# Side-chain changes in a minibinder against an actinomycete ferredoxin

The binder covered a surface of the target, a ferredoxin from Actinomycetes, where methionine, leucine and alanine side chains on helices lay beside loops bearing glycines, a histidine and acidic residues. The site thus combined a nonpolar patch with exposed backbone and charged groups.

Target sequence: MSMKGRVEEDLCMGHGMCAALAPGVYEVSDLGTNDMGEFVVTAGSEDAARRGARACPERAILLDEDAHVG

Starting design, a 92-residue minibinder: PFSFREYLREFRGEIFTIARFYRRQILRLGLSPELTRVALRAFDAALARPTSAGRIRRFARKIERFARLGKSPKKSRALRIMADFLRGFAAQ

Predicted complex (target, then binder):
């Protein structure tokens, strides 16, 4: 059960706020954008991932919370 | 839409870290040479000690003018976000 994420490449404009706030989760490439695409959030990093995603003013980072019921 | 007031509610403790990172990103944004110079000066003013709210706001207005005259909706939106960030910085 792992949090998954996705960076919408066409929305990322290179503000860099995700990497500034959550450098253990997000990075910017040499091109200046977050080019991570689809990724899995390391266990224990979920709060940082959420914080970094909220920091993106373009809402380019989407997180898929574990929805396992049972 | 981006609201710097809501942004500060969560990130006030990190606003200088964000501004320093953003400043490094400016050369990577593909802006015209003139807009690049304005943006760099804006962030230098925001990070300067002592700061000058008036200088920051003047640069933010210039950036917003470029956004209004721009031909790319995505770039114009990004420039408005940058200007809003700077104005929020000037307000402390």
């Amino acid at each position: 059960m792992s949090m998954k994420g996705r960076v919408e490449e066409d929305l990322c404009m290179g503000h860099g706020m995700c990497a500034a706030l959550a450098p253990g989760v997000y990075e910017v490439s040499d091109l200046g954008t977050n080019d991570m695409g689809e990724f899995v959030v390391t266990a224990g990093s979920e709060d940082a991932a959420r914080r970094g995603a909220r920091a993106c003013p373009e809402r380019a980072i989407l997180l898929d919370e574990d929805a396992h019921v049972g | 839409p981006f609201s710097f007031r809501e942004y500060l509610r969560e990130f006030r403790g990190e606003i200088f870290t964000i501004a320093r990172f953003y400043r490094r990103q400016i050369l990577r944004l593909g802006l015209s040479p003139e807009l690049t110079r304005v943006a760099l000066r804006a962030f230098d003013a925001a990070l300067a000690r002592p700061t000058s709210a008036g200088r920051i706001r003047r640069f933010a207005r210039k950036i917003e003018r470029f956004a209004r005259l721009g031909k790319s909706p995505k770039k114009s939106r990004a420039l408005r976000i940058m200007a809003d960030f700077l104005r929020g910085f000037a307000a402390q």

All structures were modeled, and the effects on binding are estimates that no experiment has checked. Each variant was made from, and compared with, the best design up to that point, called the baseline.

## Y22W

Binder Y22, in helix 2, formed a hydrogen bond with target H15 and lay against both H15 and M17. In silico, Y22W sharply lowered affinity for the target.

The variant could not be placed reliably on the target. Tryptophan lacks the tyrosine hydroxyl and has a larger ring system, so it may have both lost the hydrogen bond and crowded the site. Y22 was retained.

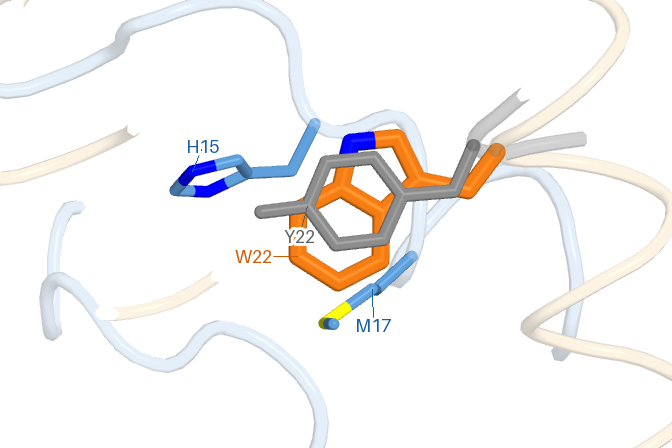
Y22W beside target H15 and M17, with the old side chain in gray, the new one in orange and target residues in blue. Throughout, dashed lines are the polar contacts of just the one model drawn; the text goes by what most predictions agree on, which may be fewer bonds.

## Q25V

Binder Q25, also in helix 2, hydrogen-bonded to the backbone of target G14 and G32. Versus the baseline, the Q25V variant was predicted to be much the weaker binder.

No dependable binding geometry emerged, and the change was dropped. Valine is short, has no polar side-chain group and suits helices less well than glutamine, any of which could have contributed.

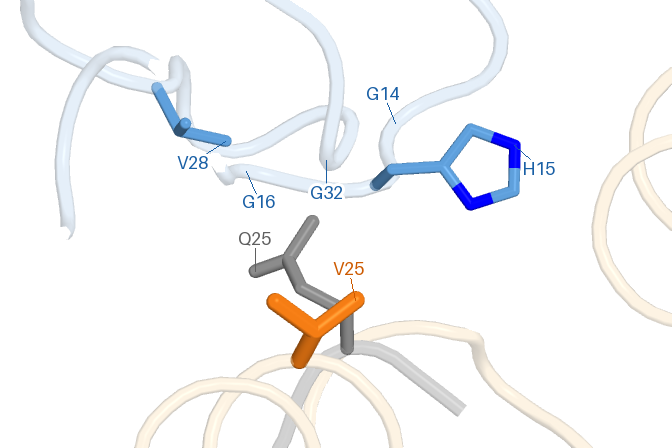
Q25V with target G14, H15, G16, V28 and G32.

## F11G

Binder F11, in the loop between helices 1 and 2, rested against target L21, R51, R54 and A55. The sequence containing F11G was computed to bind far more loosely.

Its position on the target was uncertain. Glycine removes the side chain entirely and frees the backbone, which may have loosened the connection between two helices that faced the target. The baseline was unchanged.

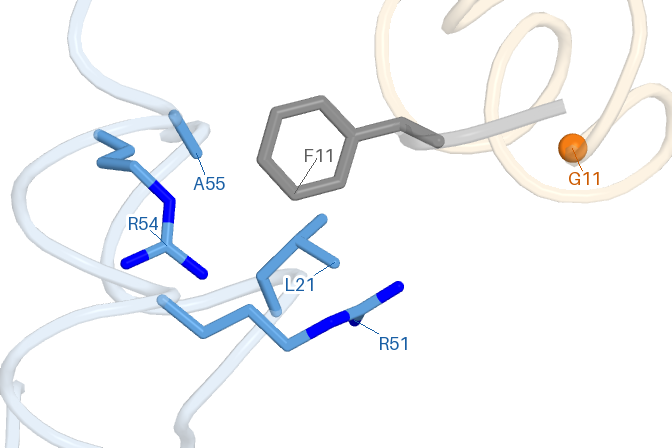
The F11G variant laid onto the earlier design's pose, with target L21, R51, R54 and A55.

## K75L

Binder K75, in helix 5, only grazed target M13. Under K75L, predicted binding was much worse.

The modeled complex was too uncertain to assign new contacts, and the marginal original contact did not explain so large a loss. Lysine was kept.

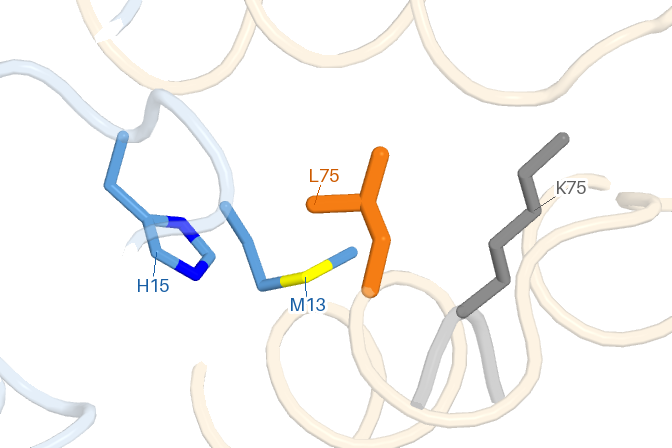
The K75L variant superimposed on the earlier design's pose, near target M13 and H15.

## A78K

Binder A78, about a turn further along helix 5, sat against target M13. With A78K, the design ranked below the baseline in predicted binding.

No well-defined arrangement was obtained. A long, charged lysine probably fitted poorly where a methyl group had met the target's nonpolar methionine. The starting design remained the baseline.

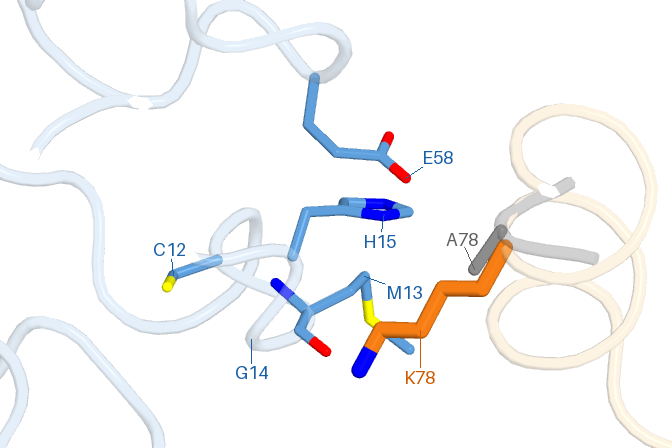
The A78K variant laid onto the earlier design's pose, with target C12, M13, G14, H15 and E58.

## M82R

Binder M82, in helix 5, had no persistent contact with the target. If tested, M82R would be expected to come out far ahead of the baseline.

The arginine hydrogen-bonded to the backbone of target G14 and G32 and lay against H15. Its long side chain ends in a guanidinium group well suited to backbone carbonyls, so it plausibly anchored helix 5 to these loops.

The binder also shifted. Its F2 gained contact with target R59, its F11 reached target M17, and its Y7 exchanged target M17 for P57. Binder E10 lost its backbone hydrogen bond to target R51 and its packing against R54. M82R was carried forward.

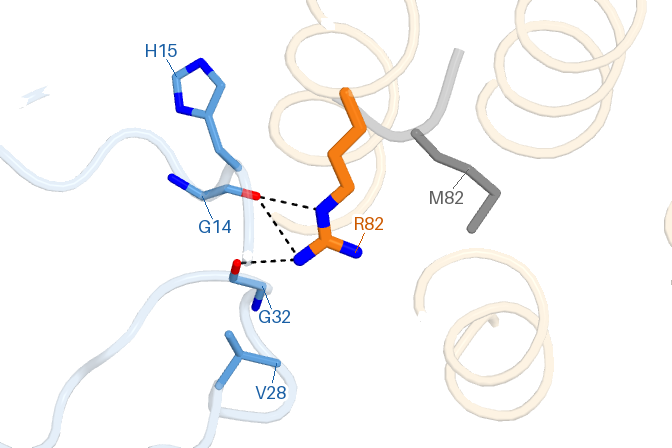
M82R with target G14, H15, V28 and G32, the old binder laid onto the new pose.

## F11H

In the M82R baseline, binder loop residue F11 touched target M17, L21, R54 and A55. In silico, F11H raised affinity for the target.

The histidine itself made no lasting target contact, and the binder moved again. Binder F2 gained target H15 and lost R59, binder F4 settled against target H15 and M17, and binder Y7 gave up its packing and hydrogen bond with target A55.

The benefit probably came from this rearrangement. Histidine is more polar than phenylalanine and may have released the loop from the target without making it as flexible as glycine would, although F11G was tried in a different background. M82R/F11H became the baseline.

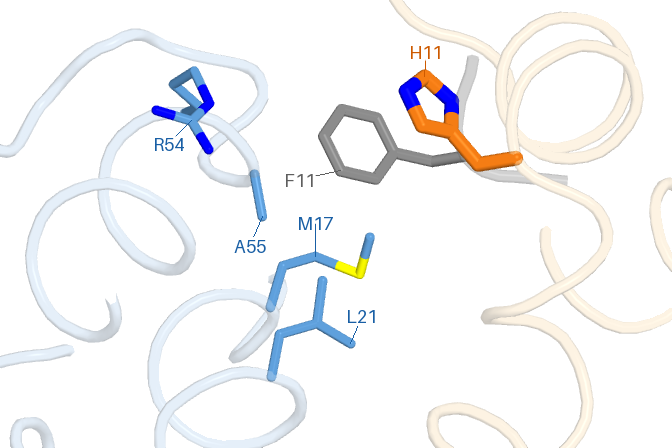
F11H with target M17, L21, R54 and A55.

## T17M

Binder T17, in helix 2, lay against target L21. Versus the baseline, the T17M variant was predicted to be a far weaker binder.

Methionine still touched target L21, but the binder was displaced. The longer side chain may have needed more room than this contact allowed, despite being a good chemical match for leucine. The change was discarded.

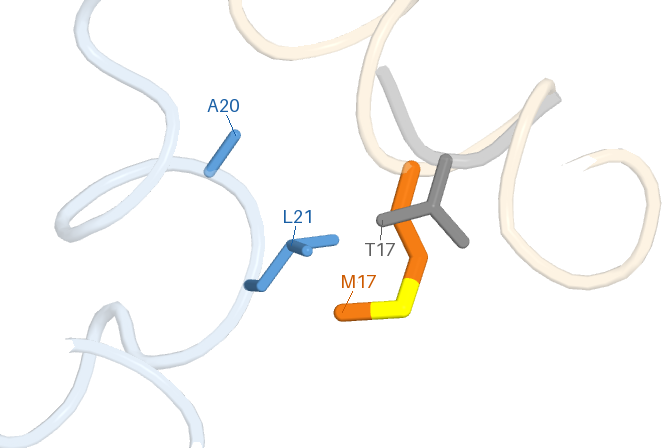
T17M beside target A20 and L21.

## Q25N

In the current baseline, binder Q25 made only glancing contact with target V28, S29 and D30. The sequence containing Q25N was modeled as binding much more loosely.

Asparagine held no consistent contact, and the binder shifted. Nearby binder R28 lost its hydrogen bond to the backbone of target S29, along with its packing and salt bridge with D30. Like valine, asparagine is shorter and less helix-favoring than glutamine, which suggested that Q25 helped keep this part of helix 2 in position. Q25 stayed.

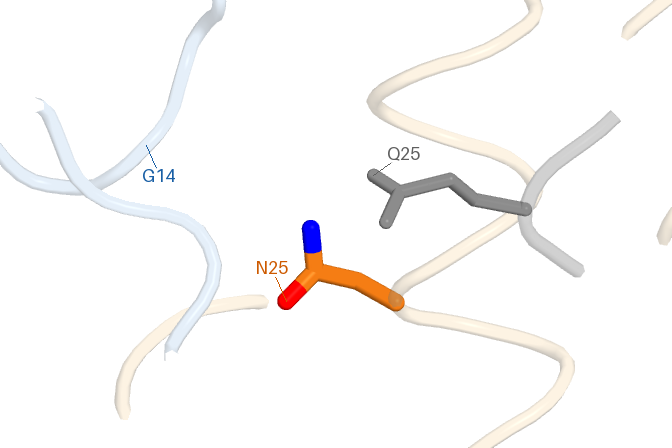
Q25N near target G14, with the old binder laid onto the new pose.

## R82F

After the shift that accompanied F11H, binder R82 only brushed target G14. Under R82F, computed binding was far worse.

Phenylalanine found no stable partner on the target. Elsewhere, binder Y7 gained a hydrogen bond to the backbone of target A55, while binder Y22 and I81 reached target M17 and G14, respectively. These gains did not explain the loss. Because arginine outperformed both methionine and phenylalanine, a polar or positive group may have been preferred near the target's loop backbone. R82 was retained.

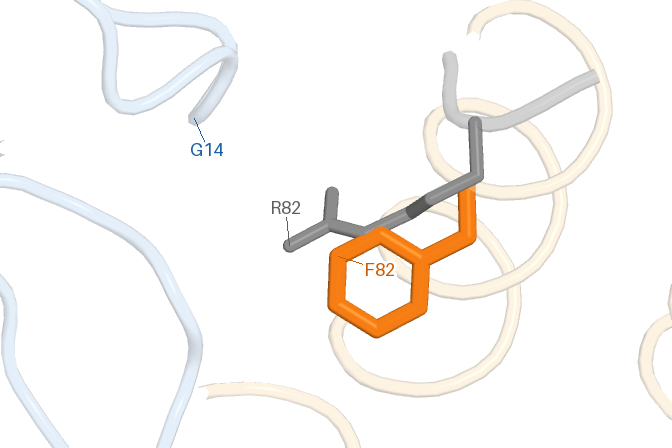
R82F beside target G14.

## F4L

Binder F4, in helix 1, rested on target H15 and M17. With F4L, the design fell below the baseline in predicted affinity.

Leucine kept only a faint contact with target M17. Binder Y7 gained target P57 and a hydrogen bond to the A55 backbone, and binder Y22 gained packing against target H15. However, binder R28 lost its hydrogen bonds to the backbone of target V28 and S29 and its packing against D30. The flat aromatic ring probably covered the target's histidine and methionine better than a branched chain could, and F4 was kept.

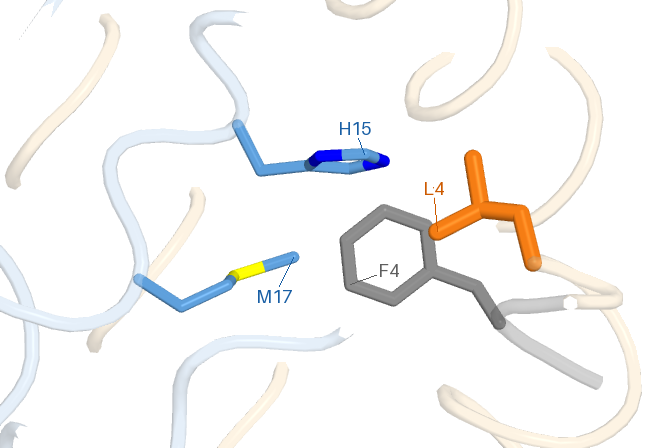
F4L with target H15 and M17.

## R28P

Binder R28, in helix 2, hydrogen-bonded to the backbone of target V28 and S29 and lay against D30, with which it formed a salt bridge. In a test, R28P would be expected to finish far behind the baseline.

The variant had no trustworthy placement on the target. Proline can supply neither these hydrogen bonds nor the charge, and it tends to disrupt helices, so both the contacts and the local fold may have suffered. It was not adopted.

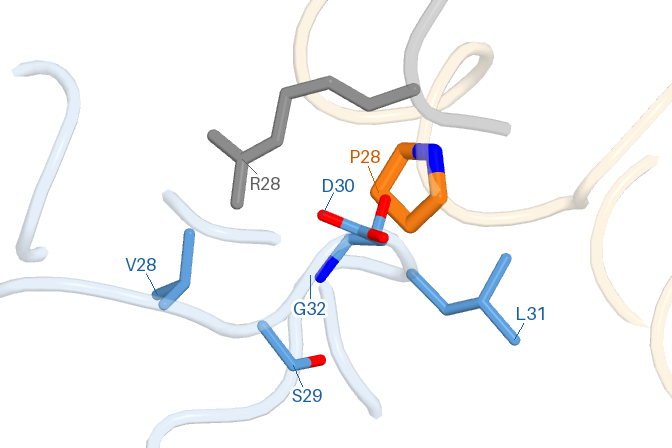
The R28P variant laid onto the earlier design's pose, with target V28, S29, D30, L31 and G32.

## K75R

Binder K75 now lay at the edge of the interface, in light contact with target L31. In silico, K75R greatly reduced affinity for the target.

How the variant would sit on the target was unresolved. Arginine preserves the positive charge that leucine removed, yet both fared badly, so charge alone seemed insufficient. The contacts again offered no explanation, and K75 stayed.

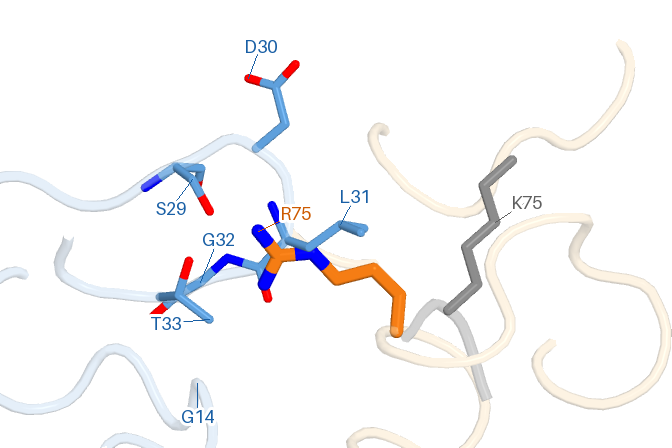
The K75R variant superimposed on the earlier design's pose, with target G14 and S29 through T33.

## Y22T

In this baseline, binder Y22 formed a hydrogen bond to the backbone of target H15. Against the baseline, the Y22T variant was computed to be by far the weaker binder.

No reliable complex was obtained. Threonine has a hydroxyl, but probably held it too close to the helix to reach the target. Together with Y22W, this pointed to a need for both the shape and the hydroxyl of tyrosine, which was retained.

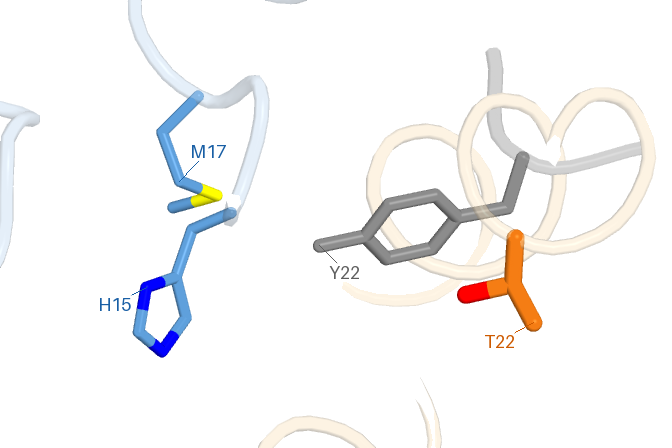
The Y22T variant laid onto the earlier design's pose, beside target H15 and M17.

## E14D

Binder E14, in helix 2, leaned on target L21. The sequence containing E14D was predicted to bind about as tightly as the baseline.

Aspartate preserved both the charge and the contact with target L21. Binder Y7 gained target P57 and a hydrogen bond to the A55 backbone, and binder Y22 gained target M17, without evident net benefit. The position appeared to tolerate a shorter acidic side chain, but the change was not carried forward.

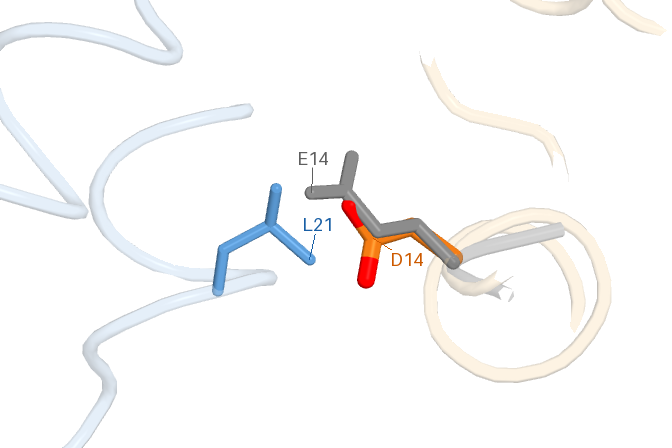
E14D beside target L21.

## F4V

The ring of binder F4, in helix 1, spanned target H15 and M17. Under F4V, modeled binding was worse.

Valine made no sustained contact with the target, and binder R28 lost its hydrogen bonds to the backbone of target V28 and S29. The same bonds had been lost with leucine, suggesting that the ring also steadied other parts of the interface. F4 was kept.

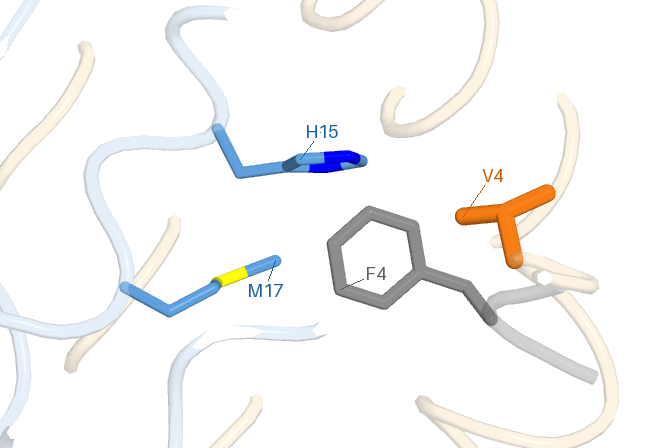
F4V with target H15 and M17.

## M82R/F11H and the preferences of the target

The best design overall was M82R/F11H, which was predicted to bind far better than the starting design and had a confidently modeled interface.

Final sequence: PFSFREYLREHRGEIFTIARFYRRQILRLGLSPELTRVALRAFDAALARPTSAGRIRRFARKIERFARLGKSPKKSRALRIRADFLRGFAAQ

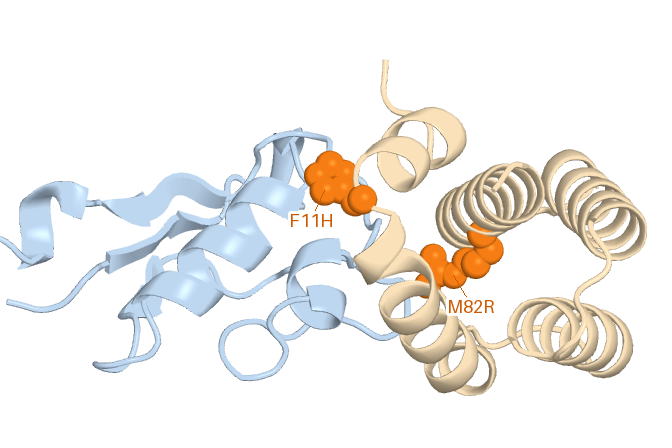
The whole final complex, with the target in pale blue, the binder in pale orange and the side chains changed by M82R/F11H as orange spheres.

The predictions favored aromatic and nonpolar cover around target H15 and M17, supplied by binder F2, F4, Y7, I18 and I81, with phenylalanine preferred to leucine or valine at position 4. Binder F21 covered target G16, A19 and A20, although it was never varied. Beside target L21, threonine was preferred to methionine at binder position 17, while either acidic residue served at position 14.

Along the target's loops, the predictions favored long side chains able to hydrogen-bond to backbone. Binder Y22 reached target H15, and binder R28 reached target V28 and S29 while pairing with D30. Binder H11, Q25, K75 and R82 were also preferred despite little direct contact in the final complex, so a sparse contact did not mark a position as free to change. The changes to avoid were shortening the polar side chains at binder positions 22 and 25, adding bulk at 17, 22 or 78, and placing glycine at 11, proline at 28 or a nonpolar residue at 82.